Designing a minibinder against Rhizobium GreAB

A surface that mixes oily and charged side chains poses an awkward chemical problem. A binder has to cover the nonpolar patches while leaving each nearby polar group with either a partner or access to water. The site here, on transcription elongation factor GreAB from an unclassified Rhizobium, is such a mixture, with leucines, valines and phenylalanines lying among aspartates and arginines.

The target sequence is: MSREYFSQLTTKDVFILTTILERYDNQADAFATLLREKLNHATVYFRDDIPGDVVTLNSRVTYRLNGQIKGPHLVVQCQGEDLPDYALSIHTLCGLSLLGLAEGEKTAIEDNGKRQTIFIEAVEFQPEANLRLREQDAAFSRTQRQAVDPSPQVLKFQPKQKPAIARRPDDDDPGPFAA

The starting binder, a lysine-rich helical protein of 66 residues, is: QKYYYIDKKKLAKKLLKAIFKRIKRKYKKNNKKLLEKAKKVKYMFENGADDRKIFKLLKRLLRALD

Backbone model:
Amino acid sequence: MSREYFSQLTTKDVFILTTILERYDNQADAFATLLREKLNHATVYFRDDIPGDVVTLNSRVTYRLNGQIKGPHLVVQCQGEDLPDYALSIHTLCGLSLLGLAEGEKTAIEDNGKRQTIFIEAVEFQPEANLRLREQDAAFSRTQRQAVDPSPQVLKFQPKQKPAIARRPDDDDPGPFAA
Amino acid sequence: QKYYYIDKKKLAKKLLKAIFKRIKRKYKKNNKKLLEKAKKVKYMFENGADDRKIFKLLKRLLRALD
């Protein structure tokens, strides 16, 4: 017995889904049913609170469809025939099914009478997690600057400089920082 | 008893819970106005205000807190 399918949705994604459902509210098709299930069983997070392993809009996701590896695909709100091959629209049953699932979770959909099992292999990129990292770095830099710097402020992460390991140990230190 | 639609009341409760949790976590002086707005929306929800109006107000709160 499946008690319910929990999903984890950002506040933004909830409202995007409710807007889509307004066009399907009286339909009993598989897409509208899945949409209602996602909303009815959602745990809702603000973007900076959602776990980083959850599929959100504009996440890049590797998944299995009936065991076969798919992606990475970018999960997008757009639809239409002109979407690039790497894009997977939430207006499709498959794209919608991924939204709100975490790495290692699975679900099933029925498409044209055909049951398909979906498994989230990896969330290769989640915008919310990336944004948290960037804001964390910015806040740390401001705190360090406030402790030692004058007022002028540059909003700067450490540049994605050399990984410490690729920097060659000690040899790019010489002299004027060959910058 | 789900006749193929979402439970809008339950969703509104979830959104309000998320809003109050967010305000509590970021409790600072600049959140006082948002807290008062959130309390007003909660009161309206508990007193049967129209679902469309509630969701419109929730959307504004969520955007301001995001």
């Amino acid at each position: 017995m499946s008690r319910e399918y929990f999903s984890q949705l950002t506040t933004k994604d909830v409202f995007i889904l409710t807007t889509i459902l307004e066009r399907y509210d009286n339909q009993a098709d598989a897409f509208a049913t899945l949409l209602r299930e996602k909303l009815n069983h959602a745990t809702v997070y603000f973007r900076d609170d959602i776990p980083g392993d959850v599929v959100t809009l504009n996440s890049r996701v590797t998944y299995r469809l009936n065991g076969q590896i798919k992606g990475p695909h970018l999960v997008v709100q757009c639809q239409g025939e002109d979407l690039p091959d790497y894009a997977l629209s939430i207006h499709t049953l498959c794209g919608l099914s991924l939204l709100g699932l975490a790495e290692g979770e699975k679900t099933a959909i029925e498409d044209n009478g055909k049951r398909q099992t979906i498994f989230i292999e990896a969330v290769e990129f989640q915008p919310e997690a990336n944004l948290r990292l960037r804001e964390q770095d910015a806040a740390f830099s401001r705190t360090q600057r406030q402790a030692v710097d004058p007022s002028p402020q540059v909003l700067k992460f450490q540049p994605k400089q050399k990984p410490a390991i690729a920097r060659r140990p000690d040899d790019d230190d010489p002299g004027p920082f060959a910058a | 008893q789900k006749y193929y639609y979402i439970d809008k009341k339950k969703l509104a409760k979830k959104l309000l819970k998320a809003i109050f949790k967010r305000i509590k976590r970021k409790y600072k002086k600049n959140n006082k106005k948002l807290l008062e707005k959130a309390k007003k929306v909660k009161y309206m929800f508990e007193n049967g205000a129209d679902d469309r109006k509630i969701f419109k107000l929730l959307k504004r709160l969520l955007r301001a807190l995001d």

All structures and binding outcomes below are computer predictions, and none has been measured. Each step mutates the best design so far and is compared with it.

Step 1. What does R to L at position 25 do? The binder's R25, in its first helix, forms a salt bridge with the target's D49. Prediction: binding is essentially unchanged, and the starting design stays. L25 makes no steady contact with the target, so the salt bridge appears dispensable, perhaps because water competes well for these charges.

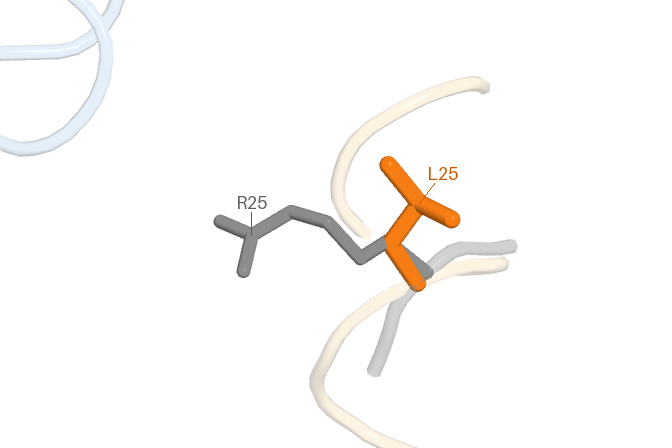
R to L at position 25, with the old binder laid onto the new pose and no target residue near enough to draw; close-ups show old side chains in gray, new ones in orange and target residues in blue. Throughout, dashed lines are the polar contacts of just the one model drawn; the text counts only contacts that most of the models share.

Step 2. How does the first helix respond to K to Y at position 14 together with R to M at position 22? The binder's K14 hydrogen bonds to the backbone of target N40 and A42, while its R22 rests against target F46 and pairs with D48. Prediction: a large loss, and neither mutation is kept. The model finds no reliable placement for the binder, so new contacts cannot be read. Losing an amine suited to backbone carbonyls is a plausible cause, but the two mutations cannot be separated.

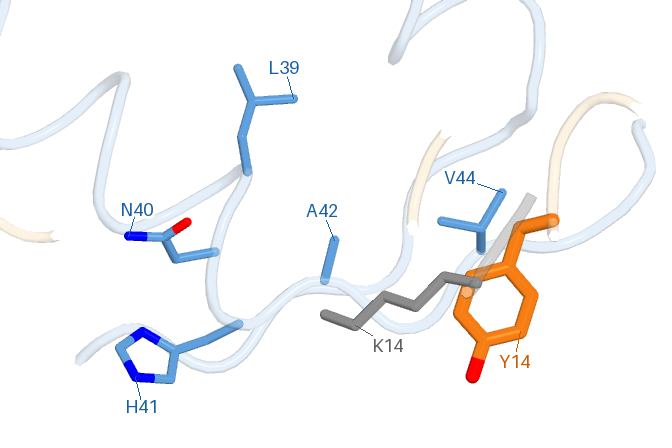
K to Y at position 14, with target residues L39, N40, H41, A42 and V44.

Step 3. What follows from L to K at position 58 and L to V at position 65? Both lie in the binder's third helix, where L58 grazes target F15 and L65 sits against target F46. Prediction: binding is reduced, so the pair is dropped. K58 now packs against F15 and V65 still meets F46, leaving no lost contact to blame. A charge beside an aromatic patch could be costly, as could valine's shorter reach and weaker taste for helices.

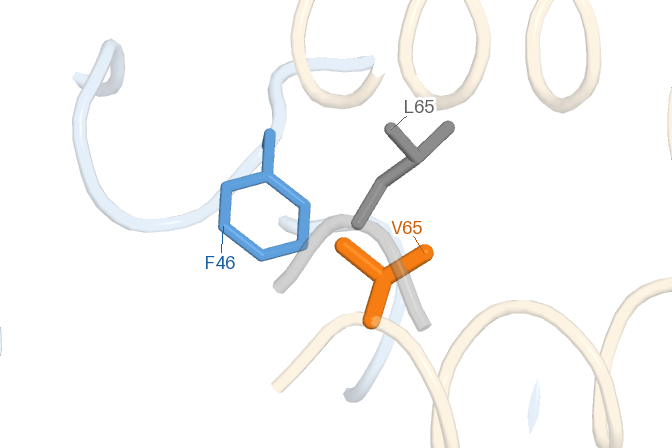
L to V at position 65, with target residue F46.

Step 4. What is the effect of L to Q at position 11? This leucine in the binder's first helix leans on target V14. Prediction: the mutation is computed to be strongly unfavorable and is discarded. Q11 leaves V14 for target L39, touching it and hydrogen bonding to its backbone. Elsewhere, binder Y4 reaches target Q27, binder K8 pairs with target E22, and binder K14 bonds to the L39 backbone. These additions apparently cannot make up for replacing a hydrophobic side chain with an amide in a nonpolar spot.

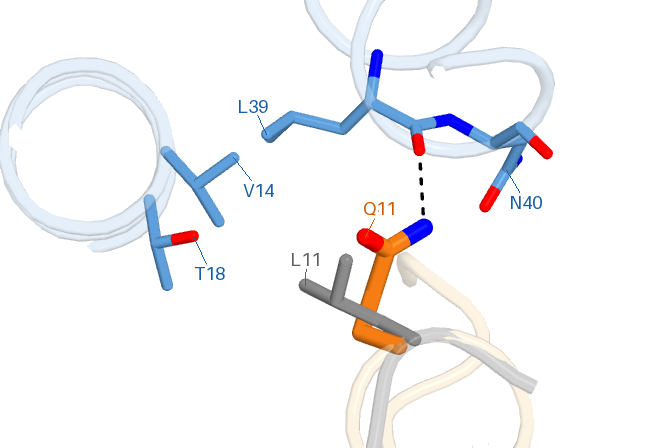
L to Q at position 11, with target residues V14, T18, L39 and N40.

Step 5. What about R to K at position 25? The binder's arginine is still paired with target D49. Prediction: no appreciable change in binding, and the starting design remains in place. K25 forms the same salt bridge. Since keeping the charge and removing it give similar results, this position probably contributes little.

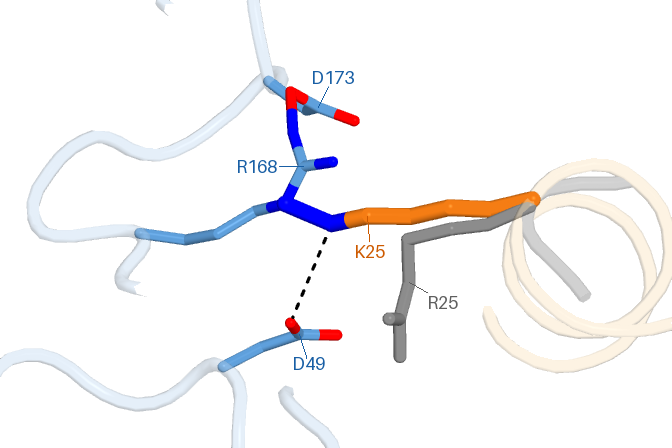
R to K at position 25, with the old binder laid onto the new pose and target residues D49, R168 and D173.

Step 6. How does the design fare with Y to N at position 3 and R to Q at position 22? Y3, in the binder's opening loop, has no steady partner, while R22 lies against target F46 and forms a salt bridge with D48. Prediction: binding is improved, and this becomes the best design so far. N3 brushes target R36 and E37, and Q22 keeps the F46 contact without the salt bridge. The binder also shifts, bringing its Y4 onto target A28, its K14 onto V44 and its L15 onto T11. That wider packing may explain the gain, though neither mutation can be credited alone.

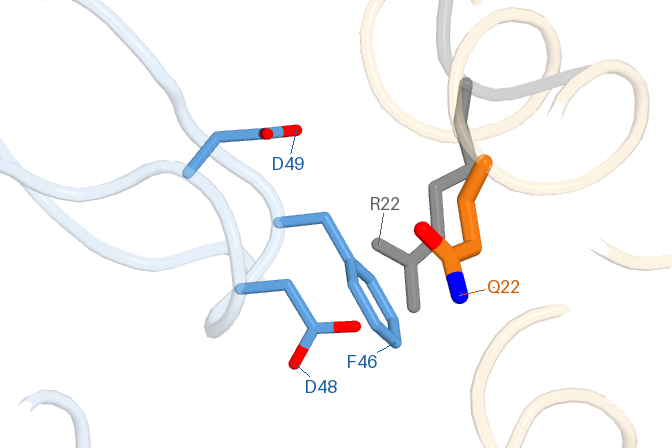
R to Q at position 22, with target residues F46, D48 and D49.

Step 7. What happens with I to R at position 6 and R to Y at position 25? The binder's I6, in the opening loop, nestles among target L21, R36, L39 and N40, and its R25 pairs with target D49. Prediction: binding is sharply reduced, and both mutations are set aside. Neither new side chain holds a steady contact, and the pose moves. Binder Y4 and Y5 lose their backbone hydrogen bonds to target R36 and N40, and Y4 slides from A28 to L21. Binder K14 gains a bond to the N40 backbone and D66 reaches target F46. Given the earlier tolerance at position 25, the likelier culprit is R6, a positive charge aimed at two leucines and an arginine.

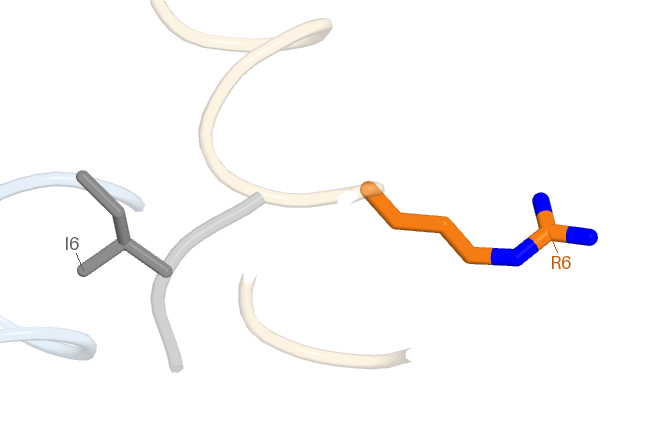
I to R at position 6, with the old binder laid onto the new pose and no target residue near enough to draw.

Step 8. What does I to Y at position 6 do by itself? The binder's isoleucine again starts among target L21, R36, L39 and N40. Prediction: a loss, so I6 stays. Y6 still touches L21, R36 and L39 but no longer N40, and farther away binder A18 parts from target Y45. A broad, rigid ring may fit this hollow less well than a compact aliphatic side chain.

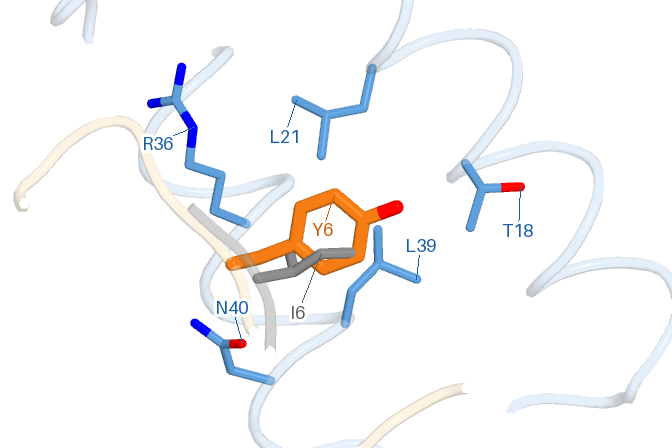
I to Y at position 6, with target residues T18, L21, R36, L39 and N40.

Step 9. How does K to Y at position 21 play out? The binder's K21, in the first helix, makes only glancing contact with target D49. Prediction: the mutation is computed to be unfavorable and is not carried forward. Y21 is just as distant a partner for D49, and binder A18 again loses target Y45. The bulkier residue may disturb how the helix sits, although the local contacts offer little explanation.

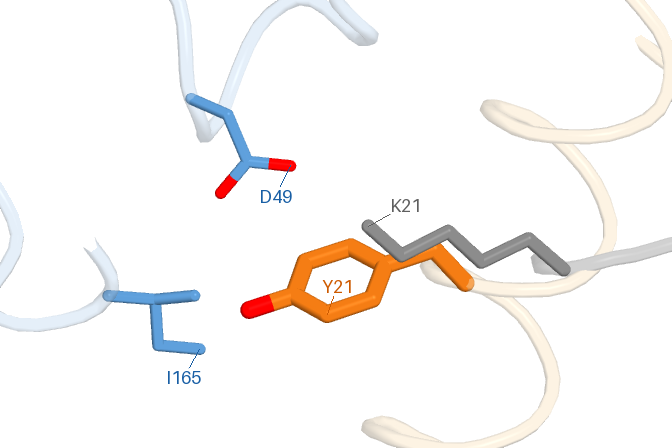
K to Y at position 21, with target residues D49 and I165.

Step 10. What comes of K to R at position 21 with L to Q at position 58? The binder's K21 skims target D49, and its L58 skims target F15. Prediction: a large loss, leaving the best design so far as it was. R21 gains a salt bridge with D49, Q58 stays at the fringe of F15, and binder N3 packs and hydrogen bonds with target E37, while the contact between binder A18 and target Y45 disappears. Both steps that make position 58 polar bring predicted losses, so L58 may support the binder's own fold, but it is never mutated alone.

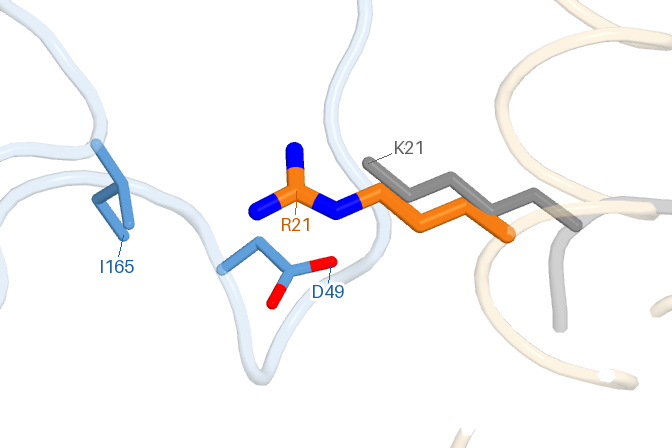
K to R at position 21, with target residues D49 and I165.

Step 11. What is the result of L to Y at position 35? This leucine sits in the binder's second helix and has no steady contact with the target. Prediction: a gain, and Y35 joins the best design so far. The tyrosine has no steady target contact either, but the pose shifts. Binder L62 now touches target K12 and binder L65 makes a backbone hydrogen bond to target R47, while binder F55 eases off target F15. The effect is presumably indirect, perhaps through the way the binder's helices settle together.

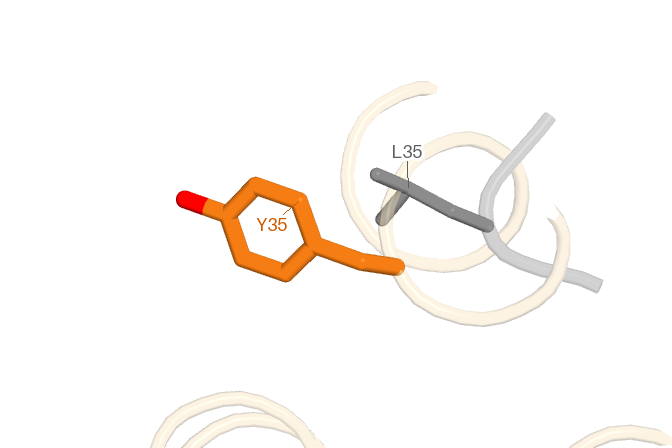
L to Y at position 35, with no target residue near enough to draw.

Step 12. What does F to Y at position 55 bring? The binder's F55, in the third helix, now only brushes target F15. Prediction: binding is improved, and Y55 is carried forward. Its contact with F15 remains light, while binder L11 gains packing against target L39. A hydroxyl may suit a ring at the watery rim of the interface, but the contacts at position 55 do not themselves explain the gain.

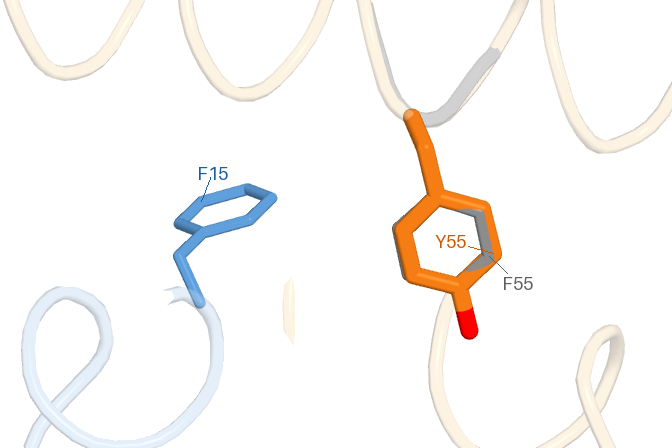
F to Y at position 55, with the old binder laid onto the new pose and target residue F15.

Step 13. What follows from E to K at position 46 and L to I at position 62? The binder's E46, in the second helix, has no steady target partner, whereas its L62 lies against target T11, F15 and F46. Prediction: the pair is computed to be unfavorable, and neither is retained. K46 stays clear of the target and I62 keeps the same partners, but the binder moves. Its A18 and I19 gain target F46, while its A18 loses V44 and Y45 and its L11 loses L39. Isoleucine's branching near the backbone could alter the fit, or the charge reversal could unsettle an already positive binder.

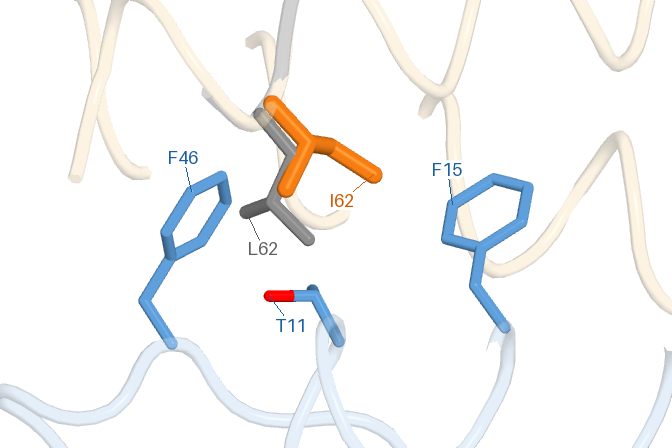
L to I at position 62, with the old binder laid onto the new pose and target residues T11, F15 and F46.

Step 14. How does the first helix take K to V at position 10 and K to R at position 14? The binder's K10 has no steady target contact, and its K14 bonds to the backbone of target N40 and A42 while lying against V44. Prediction: binding is greatly reduced, and both lysines stay. R14 preserves those interactions and V10 makes none, so the contacts leave the loss unexplained. Arginine's wider head group may fit less well, or valine may weaken the helix.

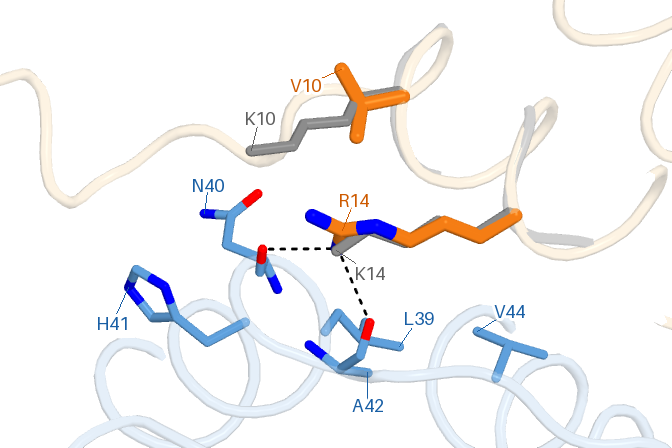
K to R at position 14 and K to V at position 10, with target residues L39, N40, H41, A42 and V44.

Step 15. What happens with Y to K at position 4 and I to L at position 6? The binder's Y4 touches target A28 and makes a backbone hydrogen bond to R36, and its I6 contacts target L21, R36, L39 and N40. Prediction: binding is about the same, and the best design so far is not replaced. K4 gives up A28 but retains the hydrogen bond, which needs no particular side chain. L6 keeps only L21 and L39, suggesting that aliphatic packing on these leucines is what matters most there.

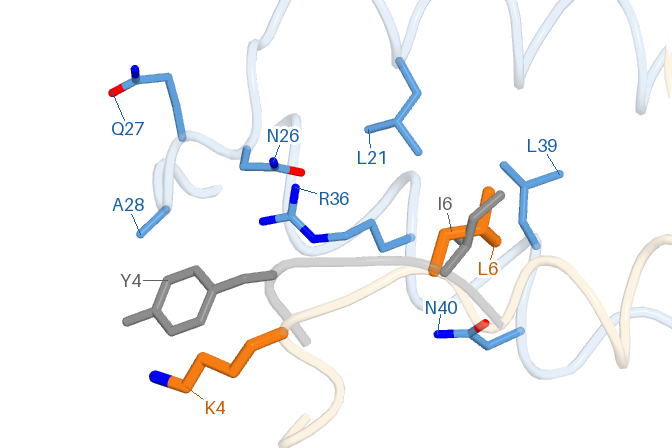
I to L at position 6 and Y to K at position 4, with target residues L21, N26, Q27, A28, R36, L39 and N40.

The best design overall comes from step 12 and carries N3, Q22, Y35 and Y55. Its interface is modelled with confidence, and its predicted binding is greatly improved over the start.

Its sequence is: QKNYYIDKKKLAKKLLKAIFKQIKRKYKKNNKKLYEKAKKVKYMFENGADDRKIYKLLKRLLRALD

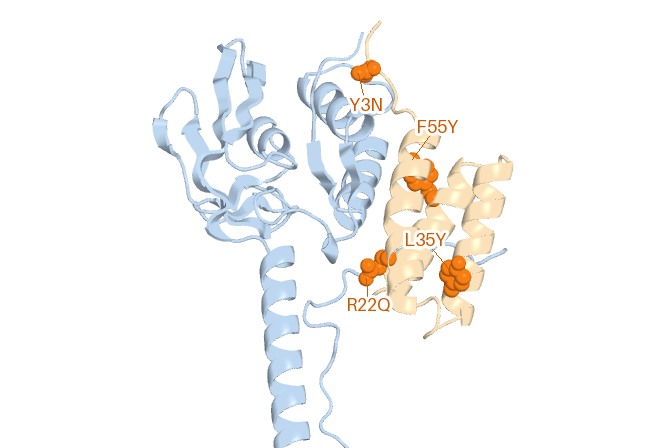
The whole final complex, with the target in pale blue, the binder in pale orange and the side chains that differ from the start as orange spheres.

For this target, the predictions favor a binder that lays nonpolar side chains over the hydrophobic patches and hydrogen bonds to the segment from R36 to A42. Binder position 6 suits isoleucine, or apparently leucine, against target L21 and L39, and position 11 suits leucine against V14 and L39. The backbone of the binder's opening loop bonds to target R36 and N40, and its K14 reaches the backbone of N40 and A42. Binder L15, L62 and L65 cover the patch formed by target T11, F15 and F46, while the small A18 fits against V44 and Y45. Lysine at 14 and leucine at 58, 62 and 65 are the safer choices, though each is mutated only alongside another residue.

Around that core, the predictions favor tyrosine at binder positions 35 and 55, and N3 together with Q22, which in the final model hydrogen bond to target E37 and D48 respectively. Salt bridges to target D49 seem to offer little. The things to avoid are a charged or bulky side chain at position 6, a polar one at 11, tyrosine at 21, and trading away hydrophobic packing for extra polar contacts.